Designing an antibody Fv against a Shewanella helix-turn-helix protein

The target is an HTH cro/C1-type domain-containing protein from Shewanella, and the sequence used here may be just one domain of it.

Target sequence: MSNDVLKNIESLESQLLDSLKQLNEVKSELNRSLYKAKYQSLYEISNTAELGKLLSEFRAKERIEVSDIALHSDASRGTITRVLDDPKGTSIATVISVVEALGGKLCIVK

The site is a patch of helices and adjoining loops that mixes charged and hydrophobic side chains. The binder is an antibody Fv.

Starting VH and VL sequences: VH: EVQLVESGGGLMRPGGSLKLSCAASGFTFSEYGMSWVRQTPEKRLEWVAYIHYNGKKQYYADTEKGRFTISRDNAKNTLYLQLSSLKIEDTAMYYCVRERRYTRHFLYWGQGTSVTVSS VL: DIKMTQSPSSMYASLGERVTFTCKASQDVDSSVSWFQQRPGKSPKTLIYRADELLDGVPSRFSGSGSGQDYSLTISSLEYEDMGVYFCLQSYDRISTFGGGTKLELK

Folding the sequences together gives this model.
Amino acid sequence: MSNDVLKNIESLESQLLDSLKQLNEVKSELNRSLYKAKYQSLYEISNTAELGKLLSEFRAKERIEVSDIALHSDASRGTITRVLDDPKGTSIATVISVVEALGGKLCIVK
Amino acid sequence: EVQLVESGGGLMRPGGSLKLSCAASGFTFSEYGMSWVRQTPEKRLEWVAYIHYNGKKQYYADTEKGRFTISRDNAKNTLYLQLSSLKIEDTAMYYCVRERRYTRHFLYWGQGTSVTVSS
Amino acid sequence: DIKMTQSPSSMYASLGERVTFTCKASQDVDSSVSWFQQRPGKSPKTLIYRADELLDGVPSRFSGSGSGQDYSLTISSLEYEDMGVYFCLQSYDRISTFGGGTKLELK
């Protein structure tokens, strides 16, 4: 094979690799945008006190009464008050039901 | 604009069954609790049933005694009431009612559908 | 079930008059009371929820008050369009119940 043909092959190979790199970068950006649109109202929670604060903000924003939360979650008003302060020590089943009574959903993102 | 349109009413014999529907538009149906309320020929209002926004909880008036089933299809924006073992006392205008978001306050009423039970 | 008692069953009033409707619950309902107006031949229309919260679009001449077992709806100055039947409702517990209604007629 002549040196000119080999150089042309290497140049085309380099251009293809650059194009694949660009395609992967576009795919990554598209995937990030799709995830962002899917999780528009996603709230990250690092501890139970942050969950309590978030739930209290939901209640205040929607003007939801503690009695409505109690009816919809099958929990006592005292339990609702504790969850809205800090759900530490409250069963996960009860926490899920209070979140749902406030119109929320607990999600795991990995 | 909120719109609630009931249908499926009619003339029935005692012991019969009927399924009422309520088509909802002008709001995000899946965010709201819904109720059925009926008005008797004597003009008394009676709450019949409630269903939570996500369909996971239902409550019924004692007067139906397990004969009625409330359901919803959030994909179709439709509320249902299955009436079974109909009695003359079930004769009424049946209203679909949208509640305040995430609460039990009856804010918007449909036009009603008439159910008549006679022998 | 919590019983809601409205009396009288009907009343007469003149245009411009102050009119007050009353509703008594058989137990404390913690202000979980709503008021509805039904004009002749029409579906009910919500006026008040949570005892004193006026629904958007309802004229400001309507107001609600009360606590515990005793609740009222007031029209500060009666207008012709206010004729109809007024109902209260408790939504305090799982089973909601209406009062029997009070019919308002023009003198």
């Amino acid at each position: 094979m002549s040196n000119d043909v080999l150089k042309n092959i290497e140049s085309l190979e380099s251009q293809l690799l650059d194009s694949l790199k660009q395609l992967n970068e576009v795919k990554s950006e598209l995937n990030r945008s799709l995830y962002k649109a899917k999780y528009q109202s996603l709230y990250e929670i690092s501890n139970t006190a942050e969950l309590g604060k978030l739930l209290s903000e939901f209640r205040a924003k929607e003007r939801i009464e503690v009695s409505d939360i109690a009816l919809h979650s099958d929990a006592s008003r005292g339990t609702i008050t504790r969850v809205l302060d800090d759900p530490k020590g409250t069963s996960i089943a009860t926490v899920i039901s209070v979140v749902e009574a406030l119109g929320g959903k607990l999600c795991i993102v990995k | 604009e909120v719109q609630l349109v009931e249908s499926g009413g009619g003339l029935m014999r005692p012991g019969g069954s009927l399924k009422l529907s309520c088509a909802a538009s002008g709001f995000t149906f899946s965010e709201y609790g819904m109720s059925w309320v009926r008005q008797t020929p004597e003009k008394r209002l009676e709450w019949v049933a409630y269903i939570h926004y996500n369909g996971k909880k239902q409550y019924y008036a004692d007067t139906e005694k397990g004969r009625f089933t409330i359901s919803r299809d959030n994909a179709k924006n439709t509320l249902y009431l299955q009436l079974s073992s109909l009695k003359i006392e079930d004769t009424a205008m049946y209203y679909c009612v949208r509640e305040r978001r995430y609460t039990r306050h009856f804010l918007y009423w449909g036009q009603g559908t008439s159910v008549t039970v006679s022998s | 079930d919590i019983k809601m008692t409205q009396s009288p069953s009907s009343m007469y009033a003149s245009l411009g008059e102050r009119v007050t409707f009353t509703c008594k619950a058989s137990q404390d309902v913690d202000s979980s009371v709503s008021w509805f107006q039904q004009r002749p031949g029409k579906s009910p229309k919500t006026l008040i929820y949570r005892a004193d919260e006026l629904l958007d679009g309802v004229p400001s001449r309507f107001s609600g008050s009360g606590s515990g077992q005793d609740y009222s709806l007031t029209i500060s100055s009666l207008e012709y369009e206010d004729m109809g039947v007024y109902f209260c409702l408790q939504s305090y517990d799982r089973i909601s119940t209406f009062g029997g209604g009070t019919k308002l007629e023009l003198k």

Numbering is sequential along each chain. Binder residues carry a VH or VL label, and unlabelled residues belong to the target. The site spans roughly E62 to R77 and S97 to G104. Each design is compared with the template, meaning the best design so far. Every structure and binding effect described here is computed, not measured.

1. The first design is VH Y59R/Y102A/T103P. In the template, VH Y59 hydrogen-bonds to the L71 backbone, VH Y102 packs against E62, I64 and G103, and VH T103 rests on I64 and D68. It seems from the prediction that these mutations are unfavorable to binding, so the template stays. No reliable bound structure emerges. Losing an aromatic ring and constraining CDR-H3 with proline could both hurt, but their effects cannot be separated.

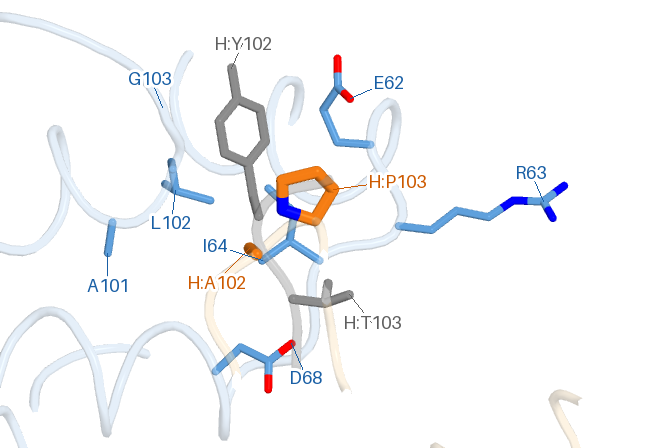
VH Y102A/T103P near target E62, I64, D68 and G103, with old side chains in gray, new ones in orange and target residues in blue. Only one of the repeated predictions is pictured each time, with dashes for its possible hydrogen bonds; a bond that most other predictions lack is treated as absent in the text.

2. The mutation VH H52M replaces a CDR-H2 histidine that packs against H72. Taken alone, this variant may well bind much more tightly than the template, by prediction, and it becomes the new template. Methionine lies against the same H72, so the contacts do not explain the size of the gain. Perhaps a flexible, nonpolar chain fits that ring better and is cheaper to bury.

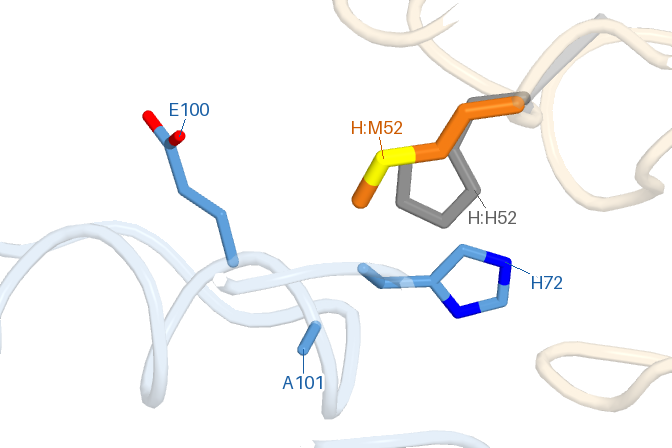
VH H52M beside target H72, E100 and A101.

3. VH K57R changes a CDR-H2 lysine that touches H72 and forms a salt bridge with D74. Provided this mutation is present, the binder's grip is expected to stay about the same, and the template is kept. Arginine preserves the bridge, packs along H72 to D74, and hydrogen-bonds to the backbone of H72 and S73. The extra contacts bring no clear benefit, possibly because both side chains already supply the positive charge.

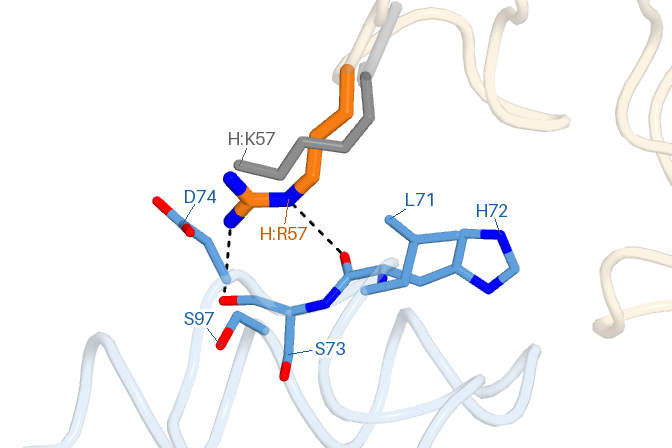
VH K57R beside target H72, S73 and D74.

4. This design combines VH Y50F/R100M/R104Q with VL D30G. VH Y50 hydrogen-bonds to H72, VH R100 to the backbone of E62 and R63, and VH R104, which also touches L71, uses its own backbone to bond to D68. VL D30 pairs with R77. Predicted affinity following these mutations turns out far lower, and they are dropped. Phenylalanine still packs on H72 but has no hydroxyl to bond with. Methionine and glutamine only graze the target, glycine makes no lasting contact, and VH H105 loses its bond to E65. The combined loss of polar contacts is the likely cause.

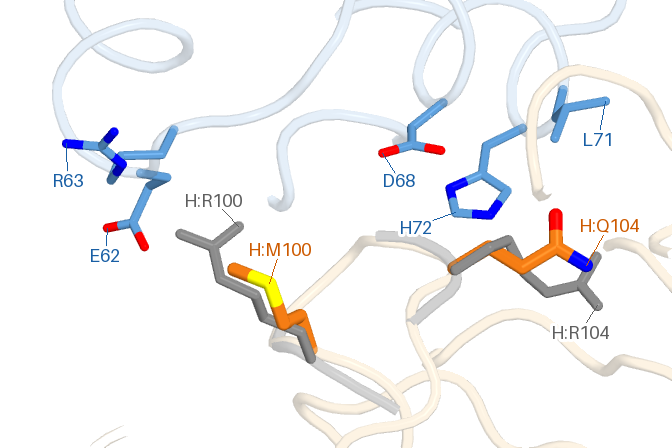
VH R100M/R104Q near target E62, R63, D68, L71 and H72.

5. Next comes VL D30E/S32H/L55M/D93T. Of the old residues, only VL D30 has a steady contact, its salt bridge with R77. These mutations seem favorable to binding in the model, and all four enter the template. Glutamate keeps the bridge, while VL H32 packs on E65 and hydrogen-bonds to D68. VL T93 brushes L71, VL M55 makes no steady contact, and VL Y92 now rests on S67. Histidine's greater reach is a plausible source of the gain, though it is not tested alone.

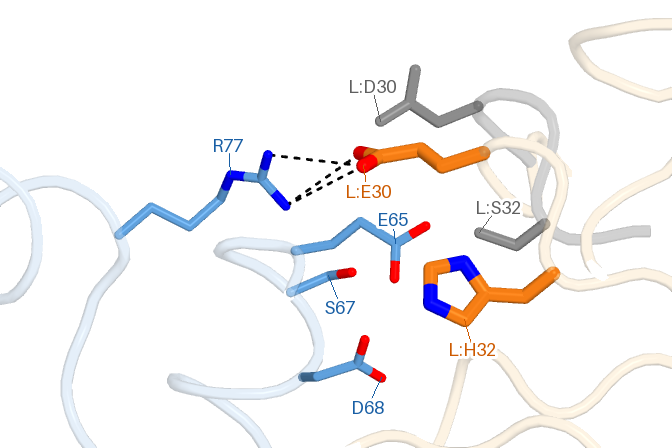
VL D30E/S32H near target E65, S67, D68 and R77.

6. Here VH Y53S/R101K joins VL R50Y/R94W. VH Y53 hydrogen-bonds to the E100 backbone and packs on E100 and G103, and VH R101 pairs with E62. VL R50 pairs with E65 and bonds to the backbone of the like-charged R63, while VL R94 touches L71. The computed result suggests this variant may well bind less tightly, so the template stands. VL Y50 hydrogen-bonds to R63, E65 and D68, and VL W94 covers L71 and H72. However, serine loses its hold on the target, lysine scarcely reaches E62, and VH Y50 leaves H72. The new contacts apparently cannot repay the lost salt bridges and CDR-H2 packing.

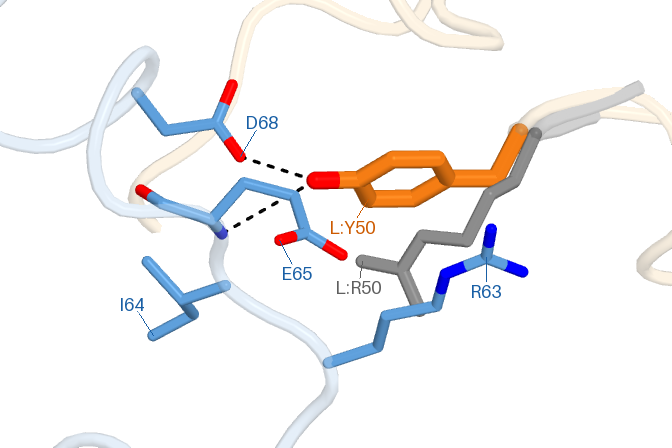
VL R50Y beside target R63, I64, E65 and D68.

7. VH Y53F removes only the hydroxyl from the tyrosine that packs on E100 and G103 and bonds to the E100 backbone. With this mutation present, the binder's hold is predicted to loosen, and tyrosine is retained. The phenylalanine ring lies against H72, A101 and G103 instead, while VH Y50 and VH K56 lose their packing on H72 and E100, respectively. The hydroxyl probably both anchors the ring and helps position its neighbors.

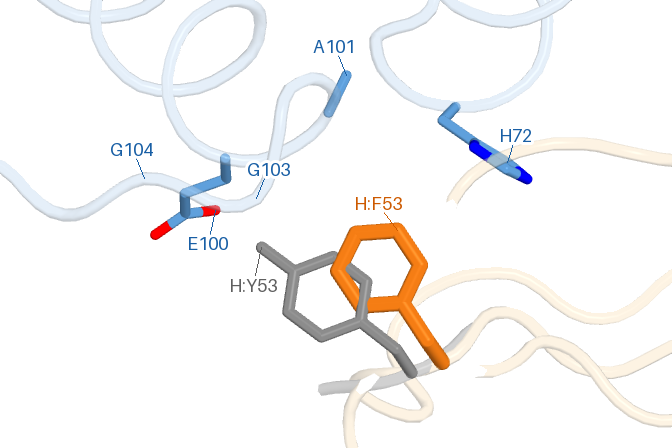
VH Y53F among target H72, E100, A101 and G103.

8. This design carries VH M52W/R100E/F106M and VL H32Y. VH M52 packs on H72, VH R100 bonds to the backbone of E62 and R63, and VH F106 has no steady target contact. VL H32 touches E65 and bonds to D68. Modelled affinity turns out far lower, leaving the template unchanged. Tryptophan bonds to H72 and reaches E100, and tyrosine bonds to S67 and D68. Yet neither VH E100 nor VH M106 engages the target, and the VH Y50 bond to H72, the VH R101 bridge to E62 and the VH T103 packing on I64 disappear. An acid near E62 may unsettle CDR-H3, and the larger rings may crowd their neighbors.

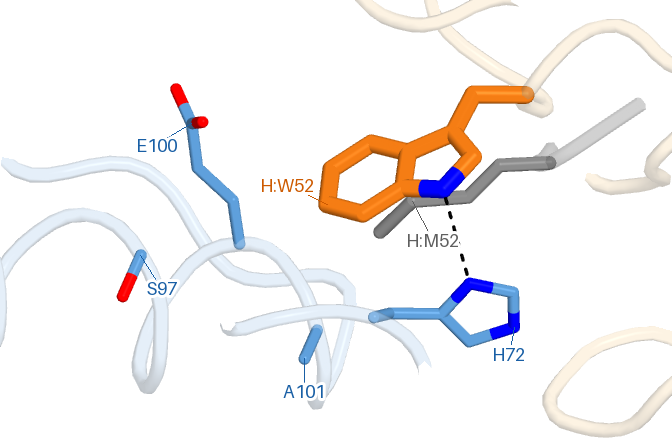
VH M52W beside target H72, E100 and A101.

9. Three tyrosines change in VH Y50R/Y59K with VL Y92S. VH Y50 packs on and bonds to H72, VH Y59 bonds to the L71 backbone, and VL Y92 rests on S67. The set seems inconsequential for predicted binding and is not adopted. VH R50 has no stable contact and serine only skims the surface, but VH K59 forms a salt bridge with D74, and VH R104 forms one with D68. New charge pairs may offset the lost tyrosine contacts.

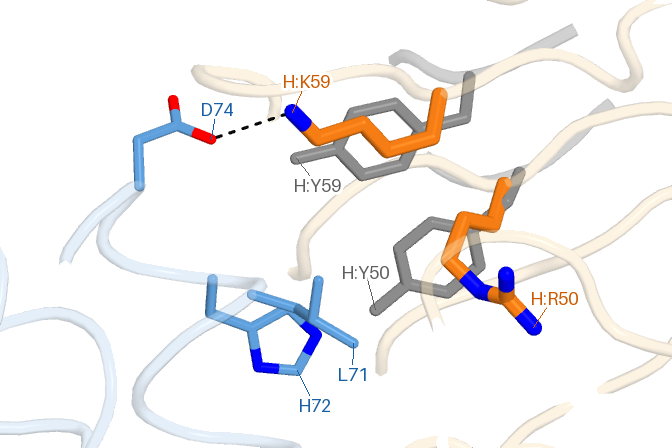
VH Y50R/Y59K near target L71, H72 and D74.

10. VL E53Y replaces a CDR-L2 glutamate that forms a salt bridge with R63. Taken alone, this variant may well bind as tightly as the template in the model, and glutamate stays. Tyrosine hydrogen-bonds to R63, while VL R50 loses both its backbone bond to R63 and its closeness to that like charge. The gains and losses plausibly cancel.

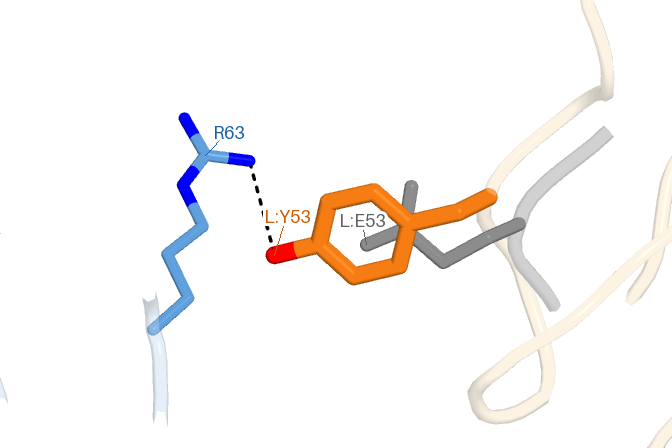
VL E53Y beside target R63.

11. Now VH K57R/R104L is combined with VL Y92G. VH K57 pairs with D74, VH R104 bonds through its backbone to D68 and touches L71, and VL Y92 rests on S67. Provided these mutations are present, the binder's hold is expected to tighten, and this becomes the template. VH R57 keeps the bridge, packs on H72 and S73, and bonds to the H72 backbone. Leucine packs on H72, while glycine hardly meets L71. Elsewhere, VH M52 gains packing on E100, VH R101 on E62, and VL R50 adds a bridge to D68, although VL H32 leaves E65. Since VH K57R alone was neutral in an earlier template, the gain probably involves the other mutations or their combination.

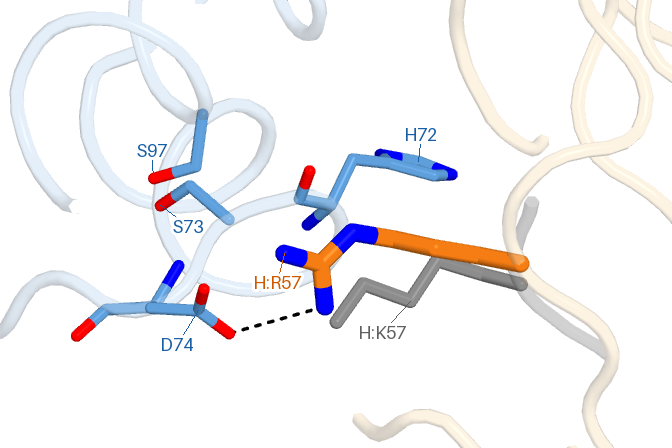
VH K57R beside target H72, S73 and D74.

12. This design pairs VH R100L/L104R with VL H32F/R94K. VH R100 bonds to the E62 backbone and VH L104 packs on H72. VL H32 bonds to S67 and D68, and VL R94 to the backbone of L71 and S73. Computed affinity turns out far lower, and none of these mutations is kept. VH R104 regains its backbone bond to D68 and VL K94 pairs with D74. But VH L100 has no steady contact, phenylalanine packs on E65, S67 and D68 without hydrogen bonds, and VL R50 loses its bridge to E65. Nonpolar side chains likely suit this acidic stretch poorly at these two positions.

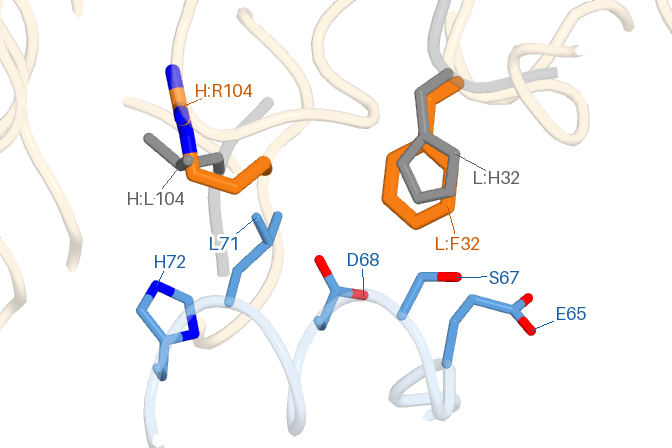
VH L104R and VL H32F near target E65, S67, D68 and H72.

13. Next is VH R100Q/T103I/L104N with VL S91I. VH R100 bonds to the E62 backbone, VH T103 packs on I64 and D68, VH L104 packs on H72, and VL S91 grazes L71. The mutations seem unfavorable to predicted binding, so the template remains. Both isoleucines make much the same contacts as their predecessors. Glutamine does not hold E62, asparagine scarcely meets H72, and the hydrogen bond to H72 passes from VH Y50 to VH Y59. Weaker contact with E62 and H72 may account for the decline.

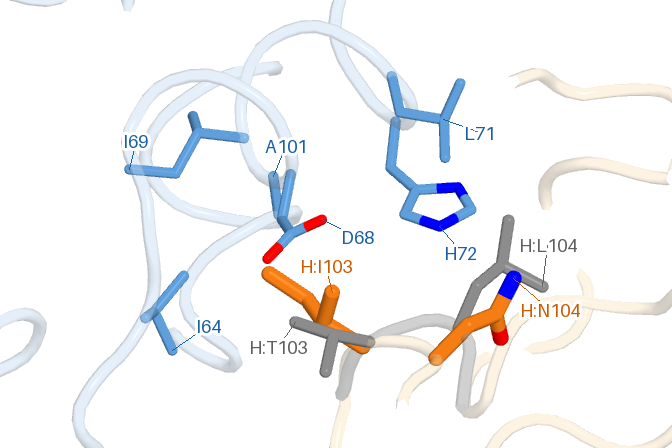
VH T103I/L104N near target I64, D68, L71 and H72.

14. In VH Y53F/R101D/T103H, the old tyrosine engages E100 and G103, the arginine packs and pairs with E62, and the threonine lies on I64 and D68. By prediction, this variant may well bind far less tightly, and it is set aside. No dependable complex is obtained, so new contacts cannot be assigned. VH Y53F was already unfavorable alone, aspartate would probably repel E62, and histidine may be too bulky beside I64.

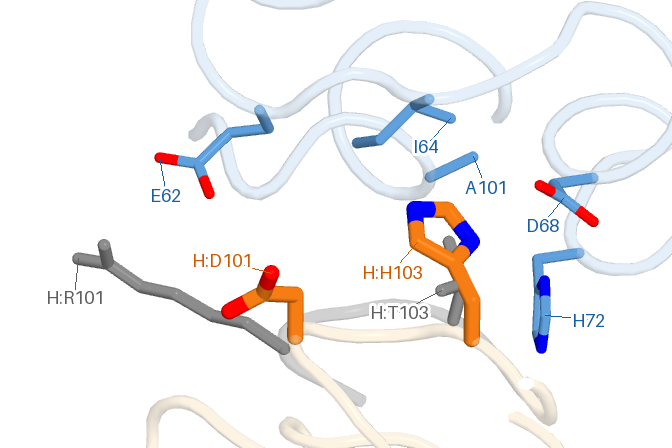
VH R101D/T103H near target E62, I64 and D68, with the variant laid onto the template's pose.

15. This design is VH Y53N/N54F/Y59F with VL E30Q. VH Y53 engages E100 and G103, VH N54 grazes E100, VH Y59 bonds to the L71 backbone, and VL E30 pairs with R77. With these mutations present, the modelled hold loosens greatly, and the template is kept. Asparagine bonds to the G103 backbone, VH F54 packs on G104 and K105, and VH F59 on H72. The R77 bridge is gone, as are the bonds from VH Y50 to H72, VH R100 to E62 and VL H32 to S67. Added ring packing apparently cannot replace these polar links.

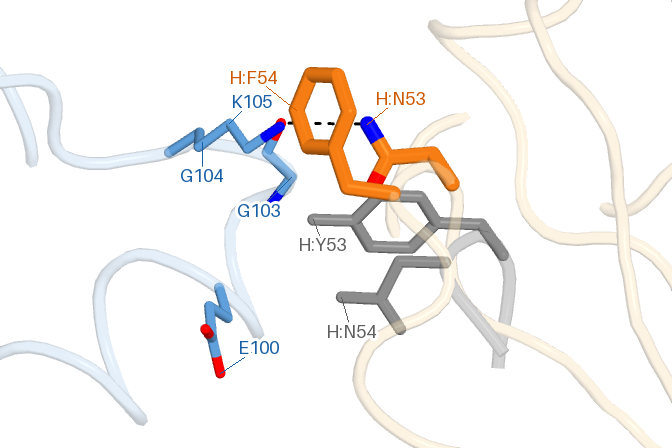
VH Y53N/N54F near target E100, G103, G104 and K105.

The best design overall is design 11, which carries VH H52M/K57R/R104L and VL D30E/S32H/L55M/Y92G/D93T. It is predicted to bind far better than the start, with a confidently modelled interface.

Final VH and VL sequences: VH: EVQLVESGGGLMRPGGSLKLSCAASGFTFSEYGMSWVRQTPEKRLEWVAYIMYNGKRQYYADTEKGRFTISRDNAKNTLYLQLSSLKIEDTAMYYCVRERRYTLHFLYWGQGTSVTVSS VL: DIKMTQSPSSMYASLGERVTFTCKASQDVESHVSWFQQRPGKSPKTLIYRADELMDGVPSRFSGSGSGQDYSLTISSLEYEDMGVYFCLQSGTRISTFGGGTKLELK

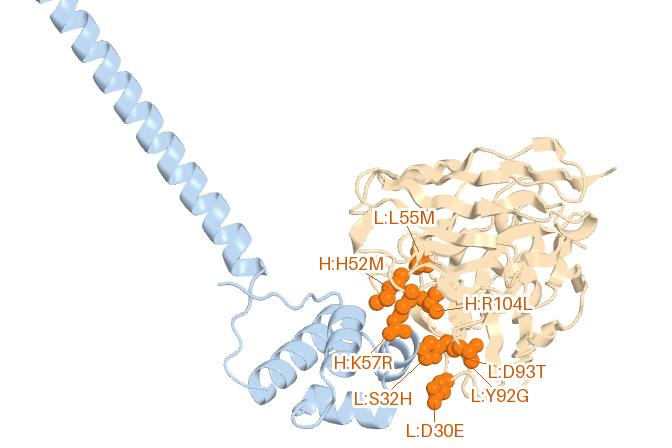
The final complex, with the target in pale blue, the binder in pale orange and side chains that differ from the start as orange spheres.

The predictions favor a binder that packs around H72 and meets the surrounding charges with complementary partners. The clearest evidence, from single mutations, supports methionine at VH 52 against H72 and tyrosine at VH 53, with its hydroxyl available to the E100 backbone. In the final design, leucine at VH 104 also packs on H72, and VH Y102 and VH T103 cover I64.

Evidence for the rest comes mainly from combined mutations and modelled contacts. The acidic residues favor basic partners: VH R101 for E62, VL R50 for E65 and D68, VH K56 for E100, and lysine or arginine at VH 57 for D74. R77 favors an acid at VL 30, and S67 and D68 suit histidine at VL 32. Arginine at VH 100, which bonds to the E62 backbone, is worth keeping, since every design that replaces it fares worse. There is more latitude at VL 53 and VL 92, and the tyrosines at VH 50 and VH 59 appear replaceable when new salt bridges compensate.

The predictions argue against placing acids near E62, stripping the hydroxyl from VH Y53, and trading salt bridges or hydrogen bonds for nonpolar bulk along the acidic stretch from E62 to D68.